# Antibody variants at the aromatic face of CspA

The binder covered a face of the bacterial cold shock-like protein CspA where exposed aromatic side chains lay among loops bearing lysine, aspartate and glycine. It was an antibody Fv, and residues are numbered sequentially along each chain.

Target sequence: MNDQNADRCLGTVKWFNDGKGFGFITSDTGGEDLFAHFSAIQSNGFKSLAEGDRVSFNIVDGPKGKQASNIQKVN

Starting design: VH: QVQLVQSGAEVKKPGASVKVSCKASGYTSGYYTFHWVRQAPGQGLEWMGRINPKSGVTKYAPRLQDRVTMTRDTSTSTVYMELSSLRSEDTAVYYCARDSFLEEDENYWGQGTTVTVSS VL: DVVMTQSPLSLPVTLGQPASISCKSSQSLDDGDGIILLNWFQQRPGQSPRRLIYEMSNRDSGVPDRFSGSGSGTDFTLKISRVEAEDVGVYYCMQEQRDPNTFGQGTRLEIK

Predicted structure:
Amino acid sequence: MNDQNADRCLGTVKWFNDGKGFGFITSDTGGEDLFAHFSAIQSNGFKSLAEGDRVSFNIVDGPKGKQASNIQKVN
Amino acid sequence: QVQLVQSGAEVKKPGASVKVSCKASGYTSGYYTFHWVRQAPGQGLEWMGRINPKSGVTKYAPRLQDRVTMTRDTSTSTVYMELSSLRSEDTAVYYCARDSFLEEDENYWGQGTTVTVSS
Amino acid sequence: DVVMTQSPLSLPVTLGQPASISCKSSQSLDDGDGIILLNWFQQRPGQSPRRLIYEMSNRDSGVPDRFSGSGSGTDFTLKISRVEAEDVGVYYCMQEQRDPNTFGQGTRLEIK
């Protein structure tokens, strides 16, 4: 049930194009930047991110390499 | 297959407003963005802005942001672009285009709407 | 705004020969992620624009493989390996890496 929560990472949105619905996140732990698709954003409203947003997420393998899943904005 | 059908040609006087519609037909599920692009006679393409039709969130080119408004009607799969305080240099063909937030990237264009601003 | 500068603005080409169109951006479009949001469009006479290339080098569905895109940083190129009569039109680069989206001024390709 909560394997994804046990692996939560923190990071900062590097960029996000709300016209294309994707962007990249820089993890606090370093490594390659993580692809972020709008469908992975947990939000009741418009699923988008802004440069500099602080987020929590899980890292998963995806078709474009490592990507963020279950993305939530944090305070 | 998606088709974007725009409203018909308009002739306007300086100082008036024009509202152009763009209706998507065919596949309507999923997330996508509509863009408006205009082309003055003999000139290149100018990006005017975008709207997410589901949320209504917009982004406008800074040059036009005081005069342009983009809206949508999700029940009819239609987006609108309104340009106010028209000037002769606003004479152009106005295109809508749709990009999809999809597993497969897709790009569709409307047929264009000629807007002529003359005194 | 990012200024996109195309060259040449007019490109007469002999049928069957290669063509190359340059597009230069006033700012780098490369953030080091392996994705560059640089597109190429074709506008045939009397028609709406059509996207040929997205993300710098990916051909849209139905675009012939004689079209290819390449580049890095601020320098981008559209190549047509063998120009055909149907390729007549105006070609635009467009970036969406930086808001607002901006187009190049266009390159008119003609058969001489």

The light chain lay over target Trp15, Phe22, Phe24 and Phe35, while the heavy chain met Asp18 through Gly21, Phe38 and Phe46. All structures and outcomes came from computational prediction, and none was measured in an assay.

## The aromatic patch and Phe38

Trial 1 changed heavy-chain Val57, which had no steady target contact, to Ile, and light-chain Asp33 to Val. The aspartate had formed a salt bridge with target Lys14, hydrogen-bonded to Trp15 and touched Phe24, close to the target's own Asp33. The modelled interaction was essentially unchanged, and neither mutation was kept. Ile57 reached target Phe46, and Val33 traded polar bonds for packing, so gains and losses may have cancelled.

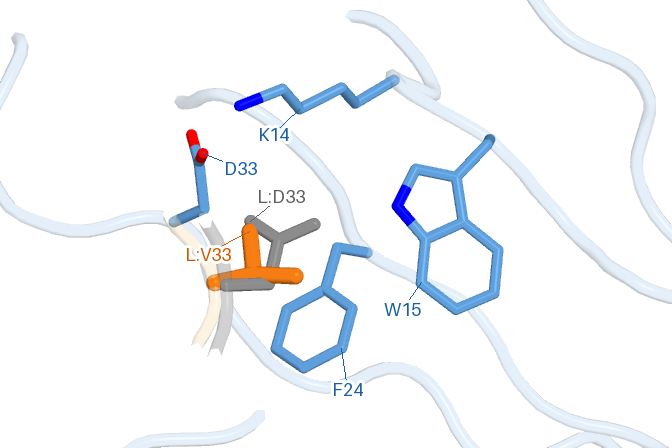
Light-chain Asp33 to Val beside target Lys14, Trp15, Phe24 and Asp33, with the old side chain gray, the new one orange and target residues blue. These views use one predicted model apiece and draw its polar contacts as dashes; some don't hold up in repeat predictions, and the text doesn't count them.

Trial 2 changed heavy-chain Phe101, which lay against target Gly19, Lys20, Gly21 and Phe38, to Leu. The modelled interaction became stronger, making this the working design. Leucine still touched Lys20 and Phe38, its backbone hydrogen-bonded to target His37, and heavy-chain Glu104 gained a salt bridge with target Lys64. The smaller side chain may have let CDR-H3 settle more favorably.

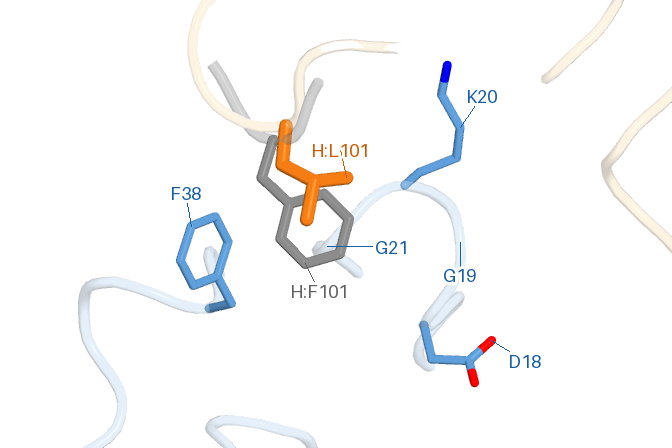
Heavy-chain Phe101 to Leu near target Gly19, Lys20, Gly21 and Phe38.

## The Asp18 loop and its surroundings

Trial 3 combined heavy-chain Thr33 to Glu, Arg50 to Ser and Glu104 to Gln. These residues had bonded to the target's Gly19 backbone, Asp18 and Lys64, respectively. The modelled interaction was far weaker, and the binder could not be placed reliably. Removing both salt-bridge partners while adding an acid near Asp18 was a plausible cause.

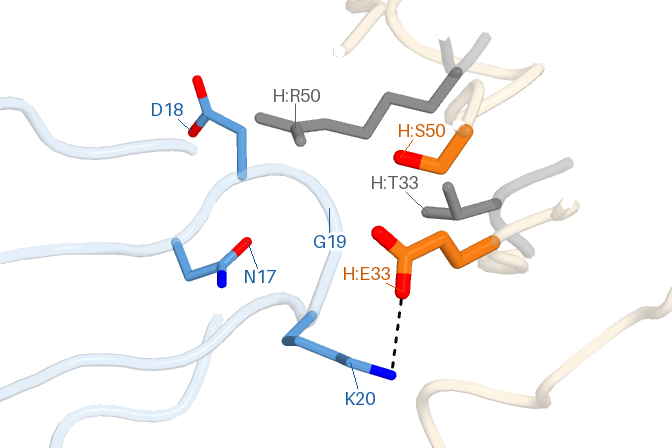
Heavy-chain Thr33 to Glu and Arg50 to Ser near target Asp18 and Gly19.

In trial 4, heavy-chain Arg50 to Lys, Ser55 to Gly and Leu101 to His altered residues that had met target Asp18, Phe46 and Phe38, respectively. A much weaker modelled interaction followed, with no dependable binding geometry. Retaining a positive charge at position 50 was not enough in this combination.

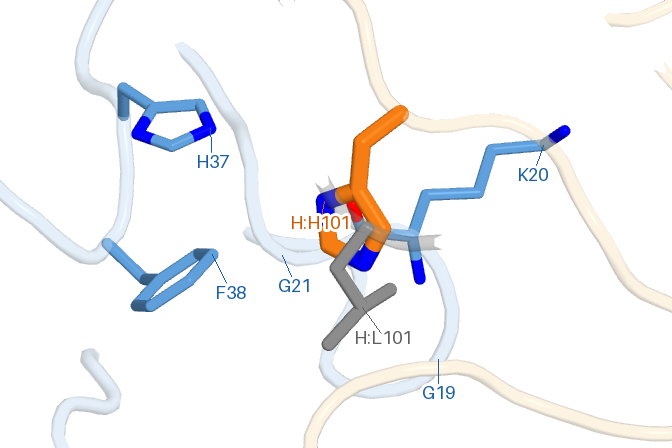
Heavy-chain Leu101 to His near target Lys20, His37 and Phe38.

Trial 5 changed heavy-chain Asn52 to Gln and Val57 to Trp, both beside target Phe46, and light-chain Asp33, the partner of target Lys14, to Thr. The modelled interaction weakened. Both new heavy-chain residues touched Phe46, but threonine rested against Lys14 and Phe24 without the aspartate's polar bonds, a loss that may have outweighed the packing.

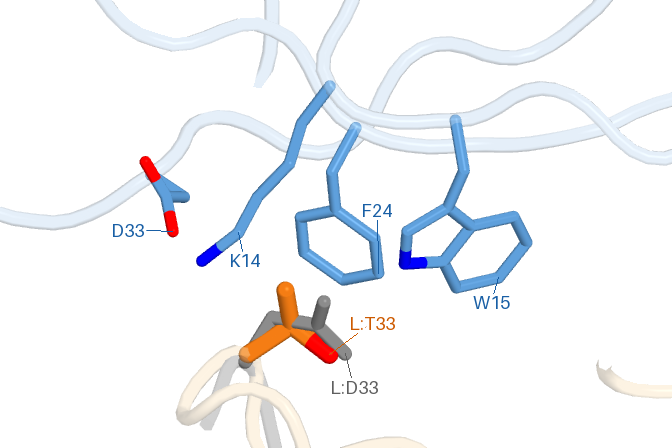
Light-chain Asp33 to Thr beside target Lys14, Trp15 and Phe24.

Trial 6 paired heavy-chain Asp99 to Thr with light-chain Gly32 to Trp. The aspartate had formed a salt bridge with target Lys20, and the glycine had grazed Lys14. The modelled interaction became far weaker, leaving the binder's position uncertain. Either lost charge pairing or added bulk in CDR-L1 could have been responsible.

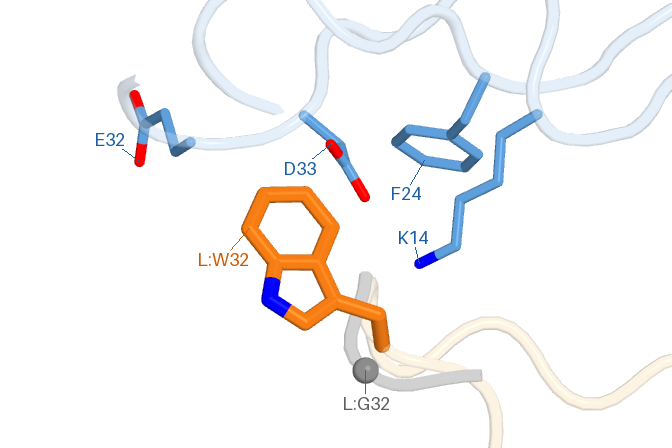
Light-chain Gly32 to Trp near target Lys14, Phe24, Glu32 and Asp33.

Trial 7 changed heavy-chain Arg50, the partner of target Asp18, to Asp, and light-chain Gln97, at the edge of target Trp15, to Asn. This greatly weakened the modelled interaction, and no trustworthy arrangement emerged. The charge reversal probably replaced attraction to Asp18 with repulsion.

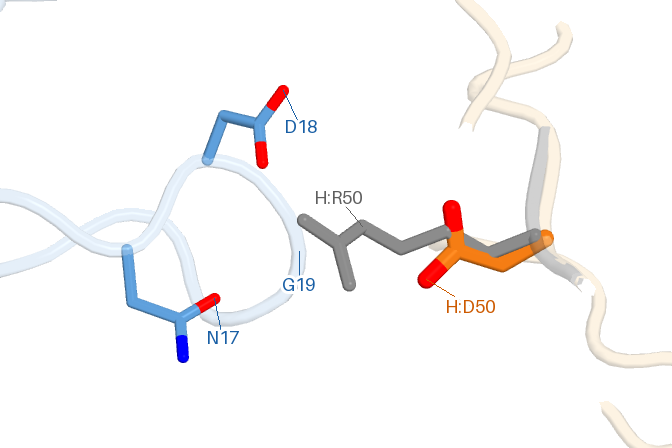
Heavy-chain Arg50 to Asp near target Asn17, Asp18 and Gly19, with the variant laid onto the earlier design's pose.

## Around Trp15, Phe38 and Lys64

Trial 8 changed heavy-chain Tyr31, on target Phe38, to Asp, and light-chain Asp31, on target Trp15, to His. The modelled interaction strengthened, and both mutations entered the working design. Each position kept its contacts, including the light-chain backbone bond to target Lys14. Heavy-chain Asn52 also gained packing against target Phe46, as did light-chain Glu96 against Lys20. A ring may have suited Trp15 better than a carboxylate, although neither mutation was tested alone.

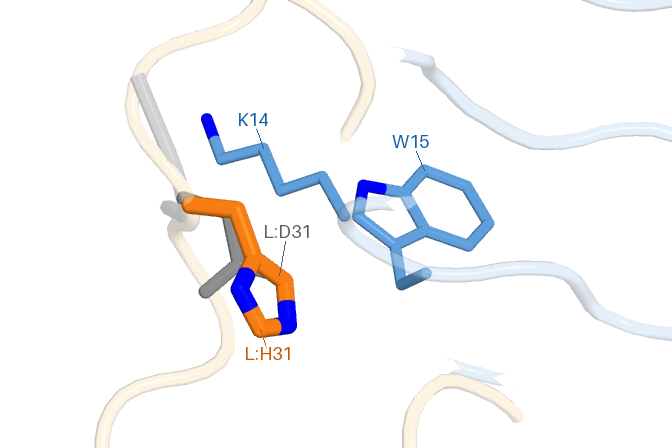
Light-chain Asp31 to His beside target Lys14 and Trp15.

Trial 9 shortened heavy-chain Leu101 to Val and Glu104 to Asp. Leucine had contacted target Lys20, His37 and Phe38, and glutamate had paired with Lys64. The result was a far weaker modelled interaction. Valine retained only Phe38 and aspartate had no stable partner, although heavy-chain Leu102 now touched His37. Reach therefore seemed to matter even when chemical character was preserved.

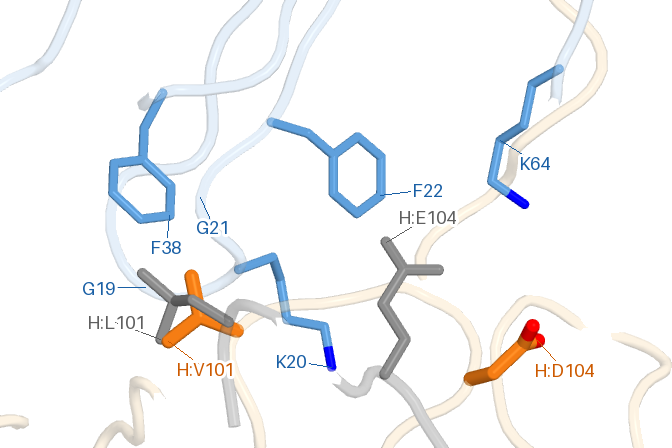
Heavy-chain Leu101 to Val and Glu104 to Asp near target Lys20, Phe38 and Lys64.

Trial 10 changed heavy-chain Leu101 to Ile and Leu102 to Gly, both on target Phe38, and light-chain Asp33, paired with target Lys14, to Ser. The modelled interaction lost strength. Isoleucine touched only Phe38, glycine bonded backbone to backbone with target Lys20, and serine hydrogen-bonded to target Trp15 and Asp33. These bonds apparently did not make up for the lost salt bridges to Lys14 and Lys64.

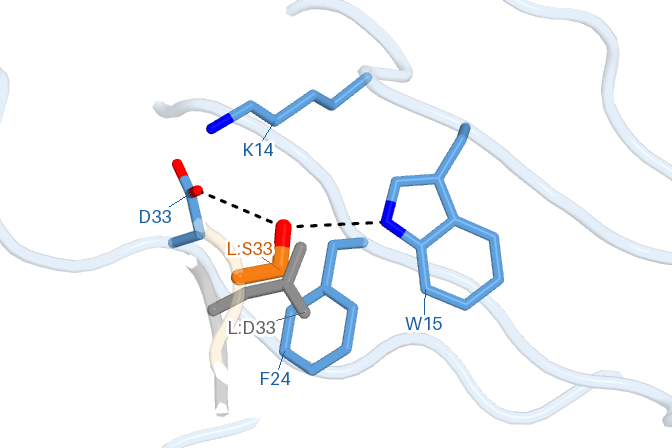
Light-chain Asp33 to Ser beside target Lys14, Trp15, Phe24 and Asp33.

Trial 11 combined heavy-chain Asp31 to Ala and Ser55 to Tyr with light-chain His31 to Tyr, at positions touching target Phe38, Phe46 and Trp15, respectively. The modelled interaction grew stronger, and all were carried into the working design. Those contacts persisted, and Tyr55 also covered target Gly45. Broader aromatic packing and removal of a charge beside Phe38 could each have helped.

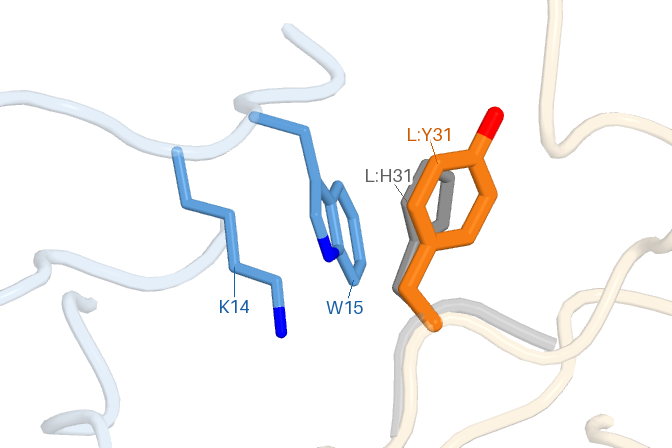
Light-chain His31 to Tyr beside target Lys14 and Trp15.

Trial 12 changed heavy-chain Glu104, paired with target Lys64, to Phe, and light-chain Gln97, which brushed target Trp15, to Tyr. The modelled interaction came out weaker. Phenylalanine lay against target Phe22 and Lys64, and tyrosine against Trp15, suggesting that extra packing was a poor substitute for the salt bridge.

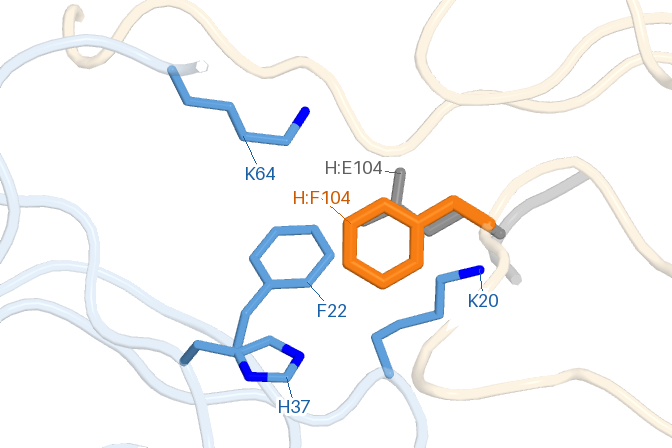
Heavy-chain Glu104 to Phe near target Phe22 and Lys64.

Trial 13 introduced heavy-chain Ala31 to Leu and Arg50 to Thr, with light-chain Asp33 to Gln. Alanine had touched target Phe38, while the charged residues had paired with Asp18 and Lys14. Together they weakened the modelled interaction. Leucine stayed on Phe38 and glutamine hydrogen-bonded to target Trp15 and Asp33, but threonine made no lasting contact. The likely cost was both salt bridges and the backbone bond from light-chain Tyr31 to Lys14.

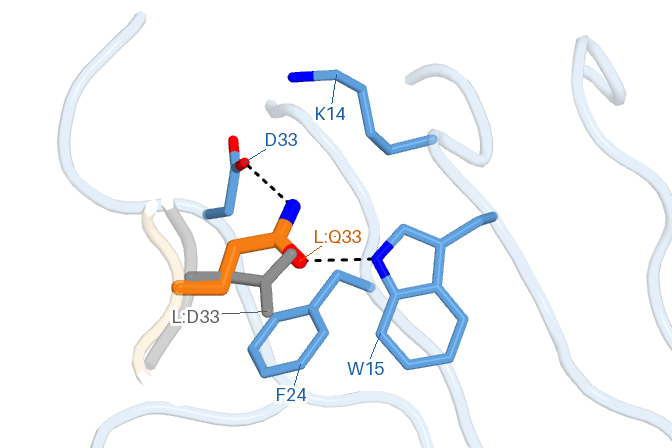
Light-chain Asp33 to Gln beside target Lys14, Trp15, Phe24 and Asp33.

## The CDR-H3 and CDR-L1 contacts

Trial 14 changed only heavy-chain Leu101, then against target Lys20, Gly21 and Phe38, back to Phe. The modelled interaction became weaker. The ring added a contact with target Gly19, but heavy-chain Leu102 came away from Phe38. As in trial 2, leucine appeared to fit the loop better despite its smaller size.

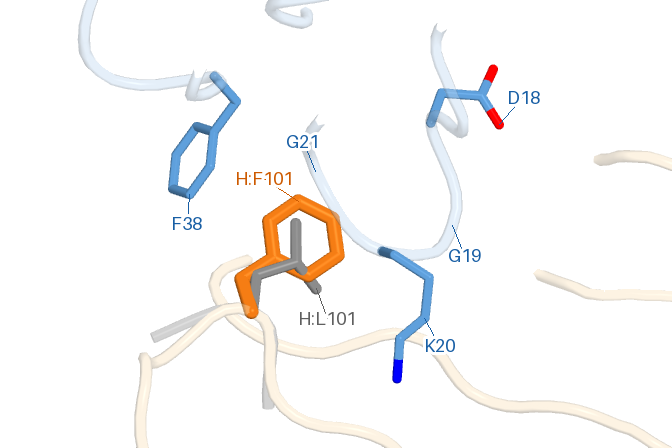
Heavy-chain Leu101 to Phe near target Gly19, Lys20, Gly21 and Phe38.

Trial 15 combined heavy-chain Thr33 to Ile with light-chain Tyr31 to Gly and Glu96 to Gln. The old side chains had supplied a hydrogen bond to target Gly19, packing against Trp15 and a salt bridge with Lys20, respectively. The modelled interaction weakened sharply. All of those interactions disappeared while backbone bonds to target Lys14 and Asn17 survived, which pointed to the side chains as important contributors.

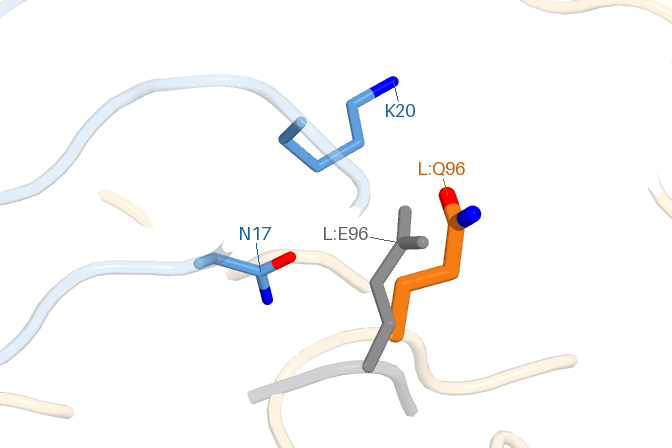
Light-chain Glu96 to Gln beside target Asn17 and Lys20.

Trial 16 changed heavy-chain Leu102, resting on target Phe38, to Pro. This gave a weaker modelled interaction. Proline instead met target Gly21, Phe22 and His37, while heavy-chain Asp99 and Glu103 gained bonds to Lys20 and His37. However, heavy-chain Leu101 left Lys20 and Gly21, and the Lys64 salt bridge broke. Proline's constrained backbone probably rearranged the loop at a net cost.

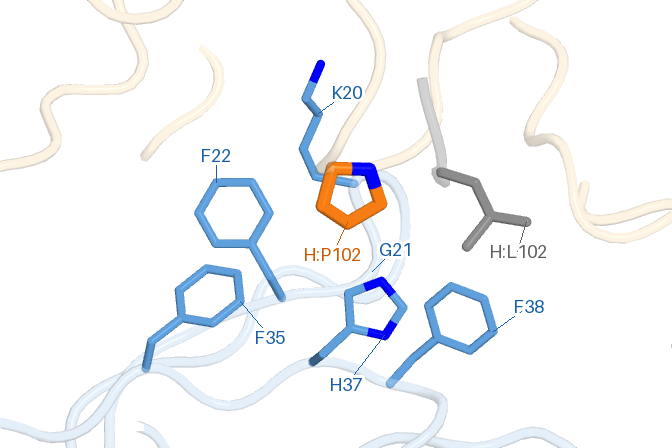
Heavy-chain Leu102 to Pro near target Gly21, Phe22, His37 and Phe38, with the old binder laid onto the new pose.

Trial 17 changed light-chain Tyr31, which lay on target Trp15 and bonded through its backbone to Lys14, to Trp. The modelled interaction held about level, and tyrosine was retained. Tryptophan made the same contacts, suggesting that either ring was sufficient.

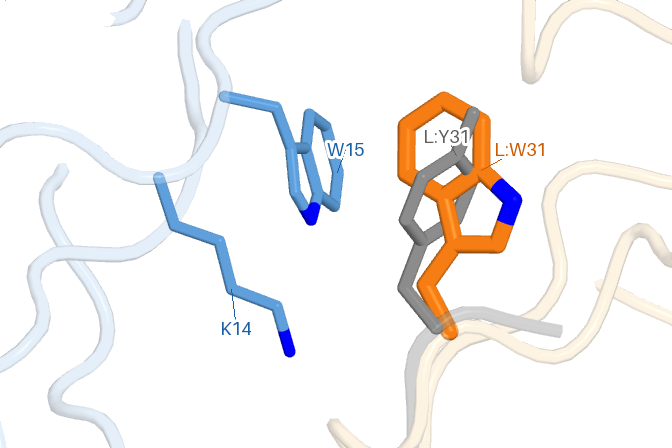
Light-chain Tyr31 to Trp beside target Lys14 and Trp15.

Trial 18 joined heavy-chain Asn52 to Ile with light-chain Tyr31 to Glu and Asp33 to Tyr. Their partners had included target Phe46, Trp15 and Lys14, respectively. The modelled interaction was much weaker. Isoleucine kept Phe46, but glutamate lost Trp15, and the new tyrosine touched Lys14, Trp15 and Phe24 without polar bonds. Heavy-chain packing on target Gly19, Gly21 and Phe38 also diminished, so the disturbance may have spread across the interface.

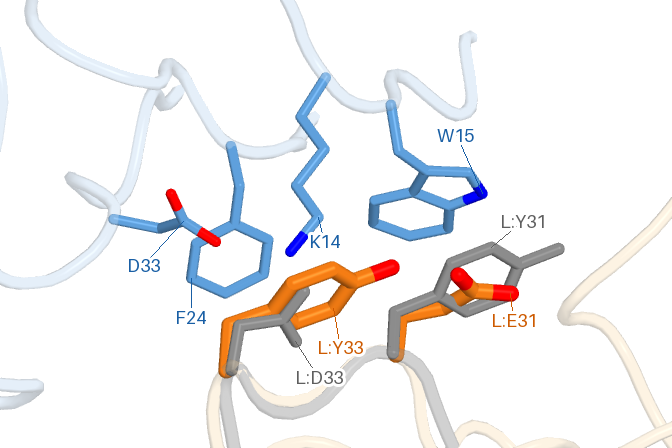
Light-chain Asp33 to Tyr and Tyr31 to Glu near target Lys14, Trp15 and Phe24.

## The whole interface

The variant from trial 11 ranked best overall, with a confidently predicted interface and a far stronger modelled interaction than the start. It differed by heavy-chain Ala31, Tyr55 and Leu101 and light-chain Tyr31.

Final design: VH: QVQLVQSGAEVKKPGASVKVSCKASGYTSGAYTFHWVRQAPGQGLEWMGRINPKYGVTKYAPRLQDRVTMTRDTSTSTVYMELSSLRSEDTAVYYCARDSLLEEDENYWGQGTTVTVSS VL: DVVMTQSPLSLPVTLGQPASISCKSSQSLDYGDGIILLNWFQQRPGQSPRRLIYEMSNRDSGVPDRFSGSGSGTDFTLKISRVEAEDVGVYYCMQEQRDPNTFGQGTRLEIK

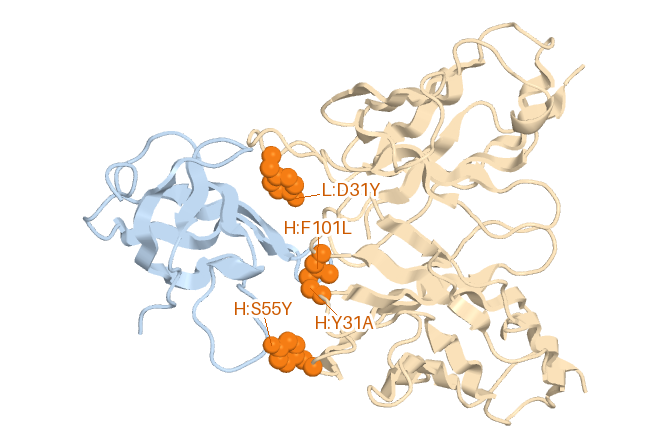
The final complex, with the target pale blue, the binder pale orange and side chains that differ from the start as orange spheres.

The predictions favored well-fitted packing on the target's aromatic residues. Single mutations supported leucine over phenylalanine at heavy-chain 101 and over proline at 102, both against target Phe38, and either tyrosine or tryptophan at light-chain 31 against target Trp15. Heavy-chain Ala31 by Phe38 and Tyr55 over Gly45 and Phe46 were favored only in combination. Light-chain Ile35 and Leu37 covered the central aromatic patch but were never varied.

Around that packing, the predictions favored complementary charges, although the evidence came from combined mutations: heavy-chain Arg50 for target Asp18, heavy-chain Glu104 for Lys64, and light-chain Glu96 and possibly heavy-chain Asp99 for Lys20. Light-chain Asp33 suited target Lys14, though valine was tolerated in one pairing, and heavy-chain Thr33 supplied a hydrogen bond to target Gly19. The predictions argued against removing or reversing these charge pairs, shortening or constraining the CDR-H3 contact residues, and taking the aromatic partner away from Trp15.